# Designing a minibinder against a RelE/ParE family toxin

Target, a type II toxin-antitoxin system RelE/ParE family toxin from Ottowia: MEASLLMRTSTDTVKPKKELKFCCDAARDELMSLPVDIRKAFGEQFRRVQWGQLPDRVEWFETVGPKVLQMGVRDAHSWYRAMYIQSYPEAIYALHFFQKKTNQTPQRNIDIARKRLSDLNAERTKGRK

Starting binder, 63 residues: QKKMSLKDLIIAKKEVYRILNYVYLKYVRTPNGSEESERLYRELMRYWRIYKRLRRRIERRLQ

Folding the sequences together gives this model.
Amino acid sequence: MEASLLMRTSTDTVKPKKELKFCCDAARDELMSLPVDIRKAFGEQFRRVQWGQLPDRVEWFETVGPKVLQMGVRDAHSWYRAMYIQSYPEAIYALHFFQKKTNQTPQRNIDIARKRLSDLNAERTKGRK
Amino acid sequence: QKKMSLKDLIIAKKEVYRILNYVYLKYVRTPNGSEESERLYRELMRYWRIYKRLRRRIERRLQ
């Protein structure tokens, strides 16, 4: 019982929030171009992801890369999407934000996210040596 | 065939979400391409399909 209590007070009660980064300036610019209510909604969903939970609306986009996910938020008129990867130890990386006009994710968005993930991985490898 | 109640669907969806999130956290820790990663991904997709089905059933009831 005492060991269990010590573990709760030292490890379980202080859970590090994982950092959120943009893979590139273009991804940040995409988010900043969205309506303010949509930016707030993405912030709420990324907070969940930063604490180790799945977003409310998720899709698996392994075609972009292993462990790539997409989250969705909406207003009264439109759905918006964010592709991201959480599996890296240092941070969650937001890859691409876009407005979705149809039920399907257009191939252009998959290609953008794939390119950015490739560039991110190249930059991560340089930093590691 | 007998349908689950709306209340039962909501409870089931919450339970599947907890399992889905637990499997997801294990999956993201595995090395890409490993047998464990592939096994967990298949398990993840199984629960994900169940979750989507429950969500659709709930949405239909609320129309």

Two binder helices and their connecting loop face the site. On the target, it comprises Arg48 in a helix, the Gly52–Asp56 loop, strand residues Arg57–Trp60 and Leu69, and loop residues Glu62, Pro66, Lys67, Gln86 and Ser87.

All structures and outcomes here come from computation, not from an assay. Each variant carries binder substitutions and is compared with the parent sequence, the best design up to that point.

## 1. E59D

Q: Binder Glu59, in helix 2, forms a salt bridge with target Arg57. What does E59D do?

A: The substitution is predicted to be neutral and is not kept. The shorter aspartate makes no lasting contact, suggesting that this bridge contributes little.

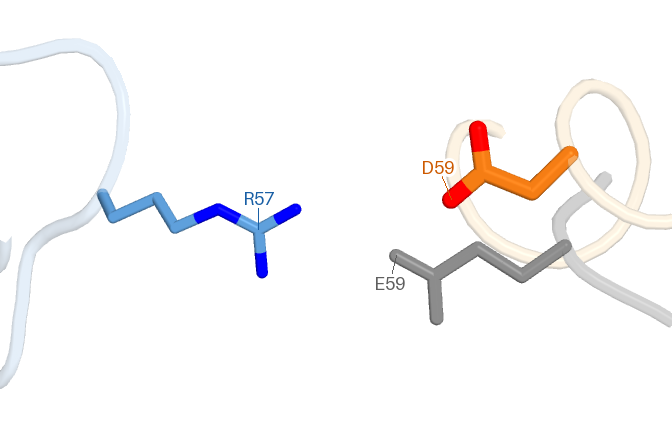
E59D beside target Arg57, with the old side chain gray, the new one orange and the target blue. Each close-up shows one of several predicted models, with close polar atoms joined by dashes; the text follows the consensus of the predictions, so the two can differ.

## 2. R55K

Q: Binder Arg55, in helix 2, rests against target Arg57 despite their like charges. How does R55K fare?

A: It is expected to reduce affinity, so Arg55 stays. The variant cannot be placed reliably, leaving no contacts to explain the result.

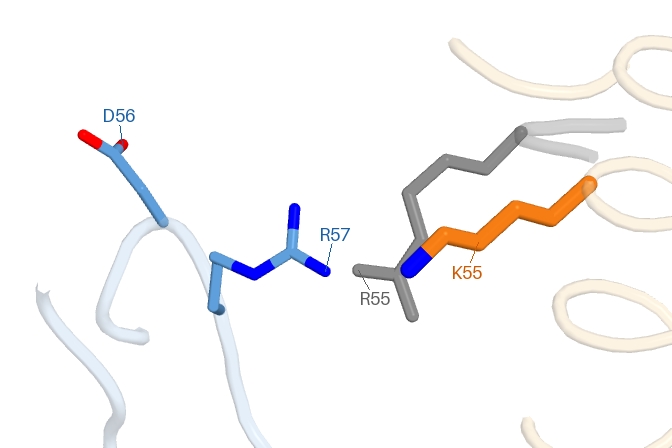
R55K near target Asp56 and Arg57.

## 3. Y24N, V28Q, E59D

Q: In binder helix 1, Tyr24 touches target Leu54, Trp60 and Leu69 and hydrogen-bonds to Gln86, while Val28 meets target Ser87. Binder Glu59 pairs with target Arg57. What follows from Y24N, V28Q and E59D?

A: The modelled interface improves greatly, and this becomes the parent sequence. Binder Asn24 still touches target Leu54 and now hydrogen-bonds to Trp60. Binder Gln28 reaches target Lys67, Gln86 and Ser87, while Asp59 has no stable partner. Binder Leu20 gains contact with target Trp60, and binder Thr30 adds a hydrogen bond to target Lys67. Since E59D alone changes little, the two amides probably supply the gain, perhaps by suiting this partly polar surface.

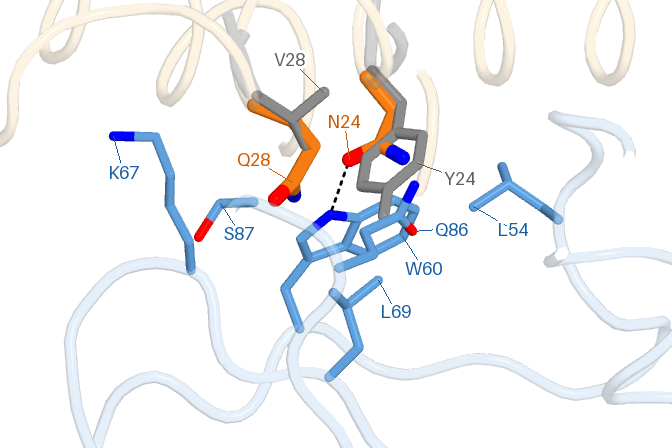
Y24N and V28Q with target Leu54, Trp60, Lys67 and Gln86.

## 4. W48S

Q: Binder Trp48, in helix 2, lies against target Glu59 and Trp60 and hydrogen-bonds to the Val58 backbone. What is the effect of W48S?

A: It is predicted to be beneficial and is carried forward. Ser48 only grazes target Trp60, and binder Thr30 loses its added bond, but binder Lys52 gains a salt bridge with target Glu59. Removing the bulky ring may let those charges meet.

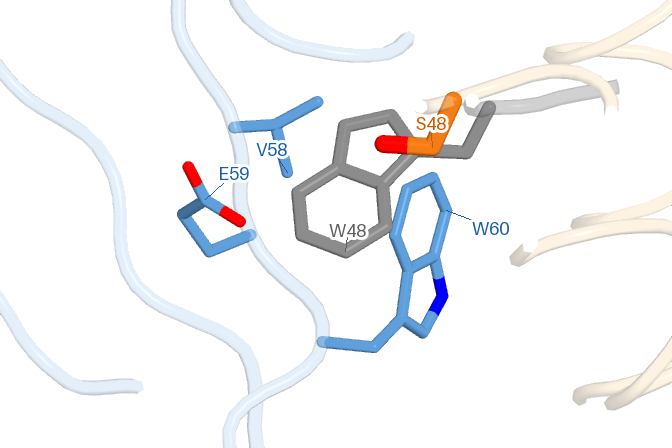
W48S opposite target Val58, Glu59 and Trp60.

## 5. Q28W, M45F, K52Q

Q: Binder Gln28 now touches target Lys67 and Gln86. In binder helix 2, Met45 contacts target Trp60 and Lys52 pairs with target Glu59. How do Q28W, M45F and K52Q fare?

A: The modelled interface deteriorates sharply, and the parent sequence stands. No dependable pose emerges. Added bulk or the removed charge could be responsible, but their effects cannot be separated.

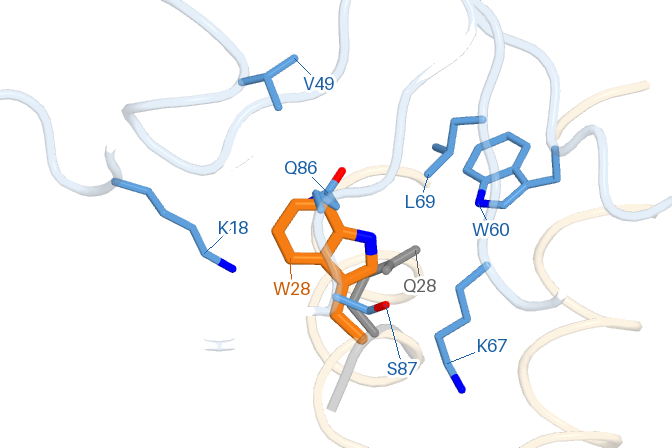
Q28W laid onto the earlier pose, near target Trp60, Lys67 and Gln86.

## 6. Q28V

Q: Binder Gln28 lies against target Lys67 and Gln86. What happens when Q28V restores the starting residue?

A: This variant is expected to be a weaker binder and is dropped. Val28 touches only target Gln86. Binder Asn24 gains a bond to that residue, but binder Leu20 and Asn21 lose contacts with target Leu54 and Gly52, respectively. The reversion isolates a contribution from glutamine, plausibly through its reach and polar tip.

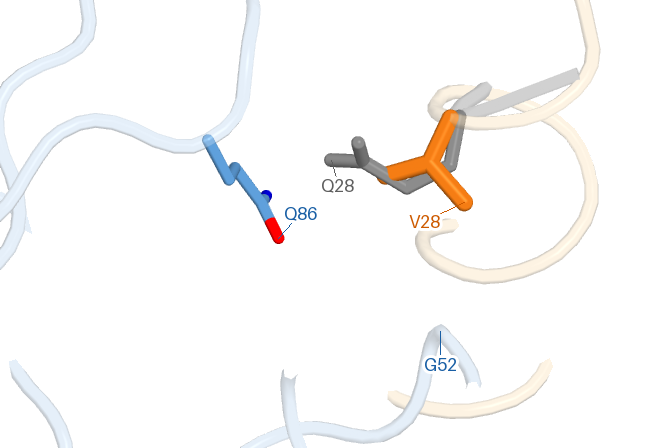
Q28V near target Gly52 and Gln86, with the old binder laid onto the new pose.

## 7. N21K, Q28F, Y51H, K52L

Q: In binder helix 1, Asn21 hydrogen-bonds to the target backbone at Gly52 and Leu54, and Gln28 touches target Lys67 and Gln86. In helix 2, Tyr51 bonds to the target Asp56 backbone, and Lys52 pairs with target Glu59. What do N21K, Q28F, Y51H and K52L do?

A: Together they are predicted to be strongly deleterious, and none is kept. The binder shifts, with Lys21 against target Leu54 and Phe28 against target Lys18, Trp51 and Gly52. Binder His51 has no regular partner, and Leu52 merely brushes target Glu59. Lost polar contacts on both helices probably contribute.

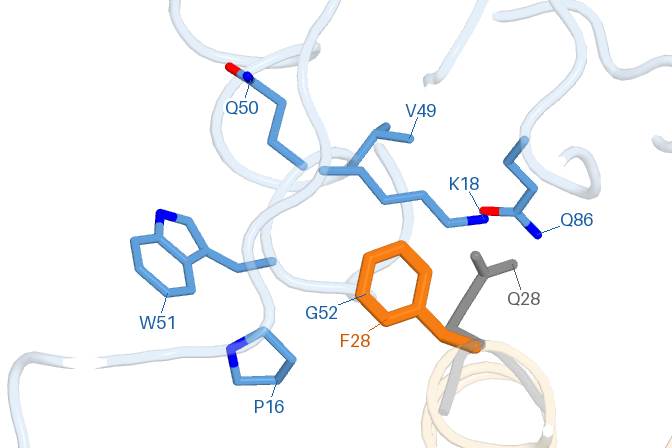
Q28F near target Lys18, Trp51 and Gly52, with the old binder laid onto the new pose.

## 8. Q28L

Q: Q28L puts a similarly sized hydrophobic residue where binder Gln28 meets target Lys67 and Gln86. What results?

A: The substitution is predicted to be harmful, so glutamine stays. Leu28 touches only target Gln86, and the binder moves. New hydrogen bonds form elsewhere, but target Trp60 loses its bond to binder Asn24 and its contact with binder Leu20. Size alone seems unable to replace the amide.

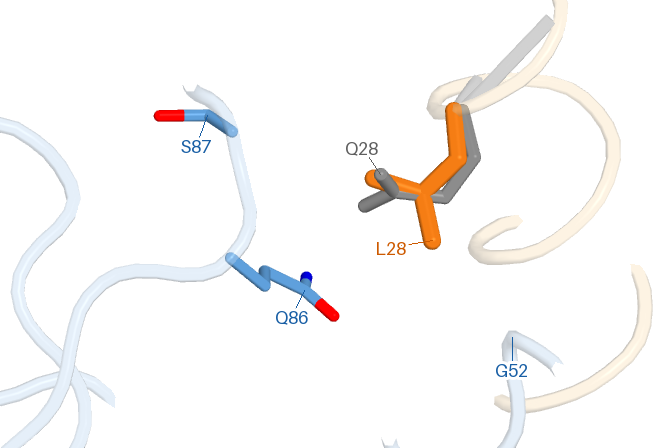
Q28L near target Gly52, Gln86 and Ser87, with the old binder laid onto the new pose.

## 9. N24F, L25T, S48F, R55E

Q: Binder Asn24 hydrogen-bonds to target Trp60, which binder Ser48 grazes. Binder Leu25 touches target Gly52, and binder Arg55 bonds to the target Asp56 backbone beside Arg57. How do N24F, L25T, S48F and R55E fare?

A: They are expected to reduce affinity greatly and are discarded. Both phenylalanines contact target Trp60 and Glu55 forms a salt bridge with target Arg57, while Thr25 has no consistent contact. Hydrogen bonds to target Arg48, Gly52, Asp56 and Trp60 disappear, and the new contacts apparently cannot compensate.

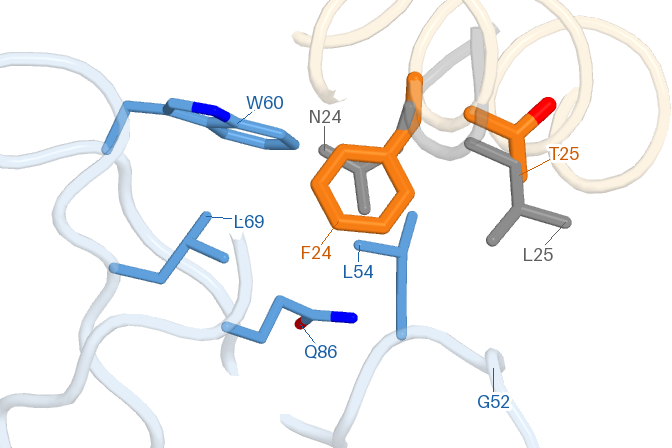
N24F and L25T with target Gly52, Leu54, Trp60, Leu69 and Gln86.

## 10. Y17W, L20F, R55Y

Q: In binder helix 1, Tyr17 hydrogen-bonds to target Arg48 and the Leu54 backbone, and Leu20 touches target Leu54 and Trp60. Binder Arg55 engages target Asp56 and Arg57. What do Y17W, L20F and R55Y produce?

A: A much weaker binder is expected, so the parent sequence remains. Trp17 contacts target Leu54 and Pro55, Phe20 adds target Val58, and Tyr55 scarcely reaches target Arg57. Losing the hydrogen bonds from binder positions 17 and 55 is one likely cause.

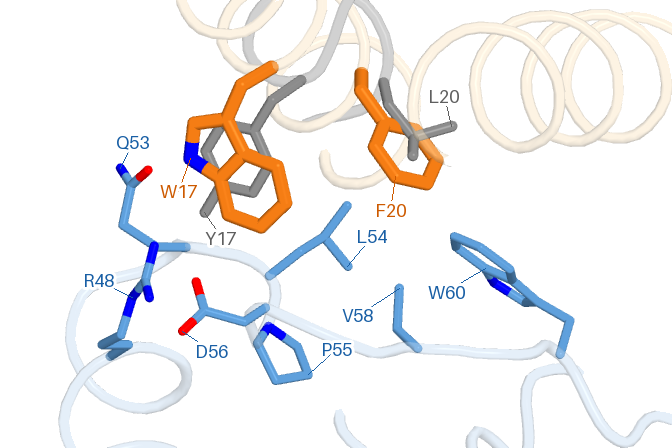
Y17W and L20F with target Arg48, Leu54, Pro55, Val58 and Trp60.

## 11. R60K

Q: Binder Arg60, late in helix 2, has no persistent target contact. What does R60K do?

A: It is predicted to be harmless but is not adopted. Lys60 also lacks a partner, which probably explains the indifference.

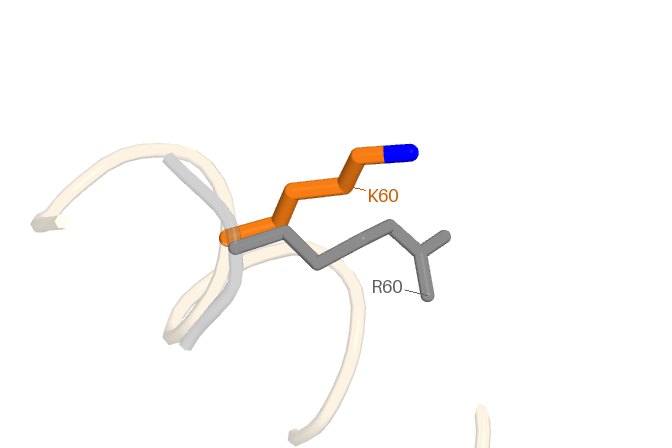
R60K, with no target residue close enough to draw.

## 12. L44A

Q: Binder Leu44, in helix 2, rests on target Trp60. What is the effect of L44A?

A: The modelled interface is essentially unchanged, and Leu44 stays. Alanine still touches target Trp60, so the longer side chain appears dispensable.

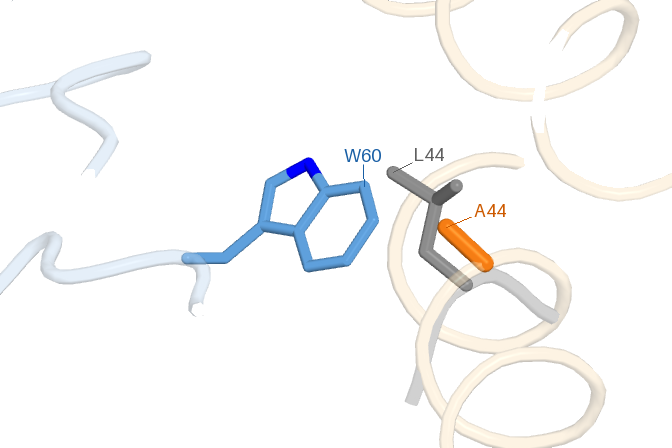
L44A beside target Trp60.

## 13. Y17F, N21L, Y27M

Q: Three binder helix 1 residues make hydrogen bonds: Tyr17 to target Arg48 and Leu54, Asn21 to target Gly52 and Leu54, and Tyr27 to target Glu62. What follows from Y17F, N21L and Y27M?

A: The combination is predicted to be very harmful and is set aside. Phe17 and Leu21 still touch target Leu54, Met27 finds no stable contact, and the pose changes. Binder Asn24 leaves target Trp60 for Gln86, while binder Tyr41 gains bonds to target Glu62 and Lys67. The removed polar groups may collectively hold helix 1 in position.

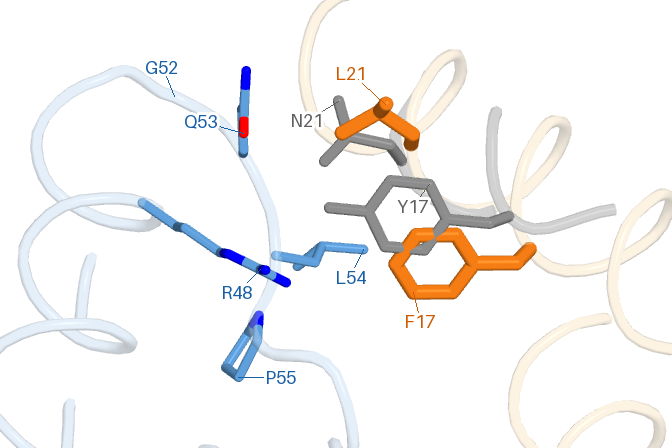
Y17F and N21L with target Arg48 and Gly52–Pro55.

## 14. L25I

Q: Binder Leu25, in helix 1, sits against target Gly52. How does L25I fare?

A: Little change in affinity is expected, and the parent sequence stands. Ile25 only skims target Gly52, whose backbone loses its bond to binder Asn21. That bond therefore seems nonessential.

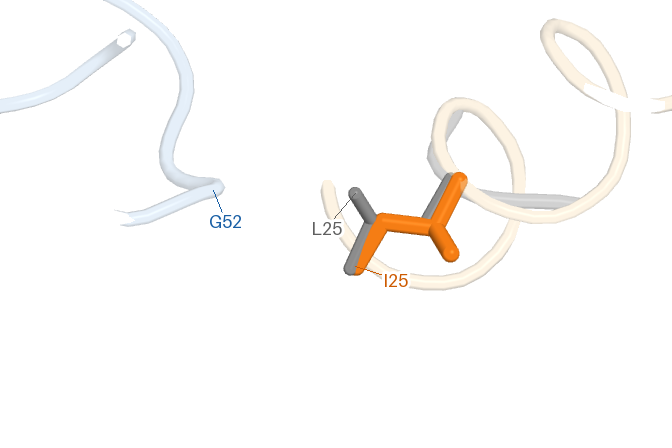
L25I beside target Gly52.

## 15. K13R, N21V, L25N, R55H

Q: In binder helix 1, Lys13 has no regular partner, Asn21 bonds to the target backbone at Gly52 and Leu54, and Leu25 touches target Gly52. Binder Arg55 engages target Asp56 and Arg57. What do K13R, N21V, L25N and R55H do?

A: They are expected to enhance affinity, and the variant becomes the parent sequence. Val21 lies against target Gln53 and Leu54, while Asn25 takes over bonding to the target Gly52 backbone. His55 keeps the bond to target Asp56 and adds one to Arg57, although binder Arg13 brings a like charge near that arginine. Binder Asn24 gains a bond to target Gln86, while binder Tyr17 and Leu20 lose contacts with target Arg48 and Leu54, respectively. New hydrogen bonds and a mostly uncharged histidine may outweigh the losses, but no substitution is isolated.

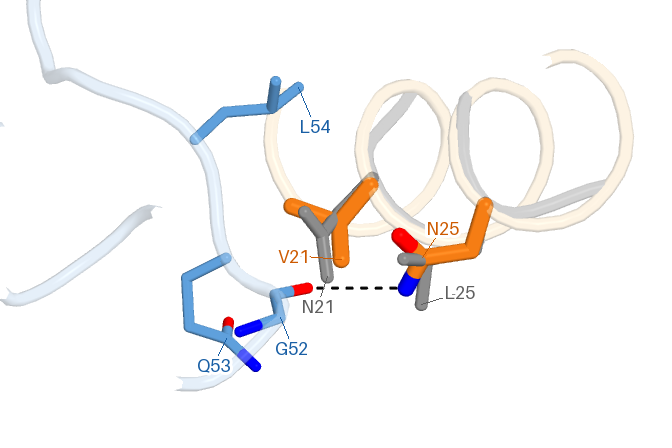
N21V and L25N with target Gly52, Gln53 and Leu54.

## 16. V21I

Q: Binder Val21 touches target Gln53 and Leu54. What does V21I change?

A: The substitution is predicted to be neutral, and valine stays. Isoleucine meets the same residues, so its extra carbon apparently adds little.

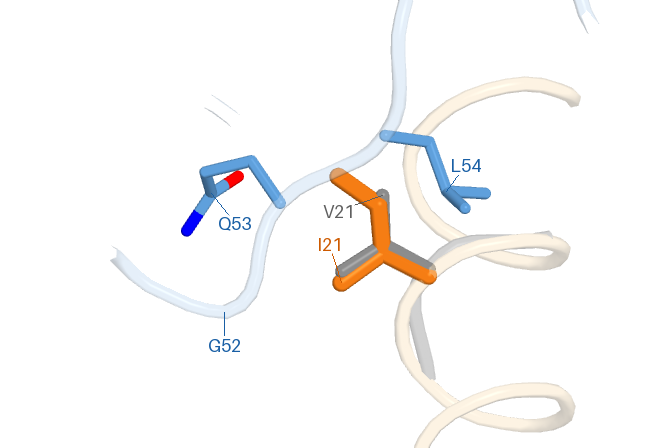
V21I with target Gly52, Gln53 and Leu54.

## The final design and what this target wants

The best design overall, from variant 15: QKKMSLKDLIIARKEVYRILVYVNNKYQRTPNGSEESERLYRELMRYSRIYKRLHRRIDRRLQ

It carries K13R, N21V, Y24N, L25N, V28Q, W48S, R55H and E59D. Its interface is confidently modelled, and it is expected to be a much stronger binder than the starting design.

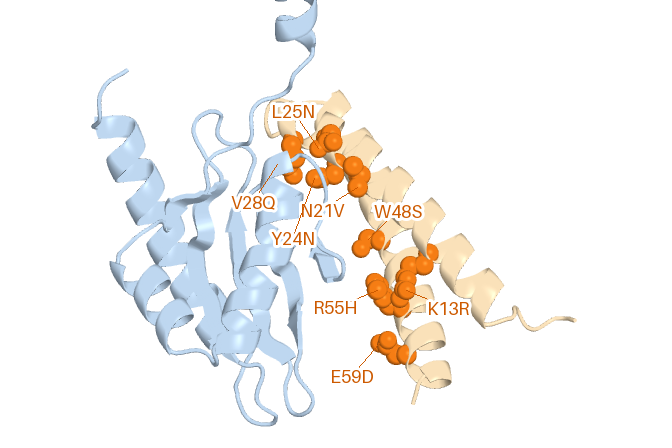
The final complex, with the target pale blue, the binder pale orange and side chains that differ from the start as orange spheres.

The predictions favor modestly sized side chains around target Leu54 and Trp60, surrounded by hydrogen bonds. On binder helix 1, that means Tyr17 and Asn25 bonding to the target loop's backbone, aliphatic residues at 20 and 21, Asn24 bonding to target Trp60 and Gln86, and Tyr27 bonding to target Glu62. Binder Gln28 has the most direct support, outperforming both valine and leucine.

On helix 2, they favor a small residue at 48, Lys52 opposite target Glu59, and histidine or arginine at 55, against target Asp56 and Arg57. Binder positions 44, 59 and 60 tolerate the substitutions tried, even though Asp59 pairs with target Arg57 in the final model.

The predictions disfavor hydrophobic residues at binder position 28 and lysine at 55. They also argue against adding several large aromatic rings or stripping several hydrogen-bonding groups without replacement, though that evidence comes only from combined substitutions.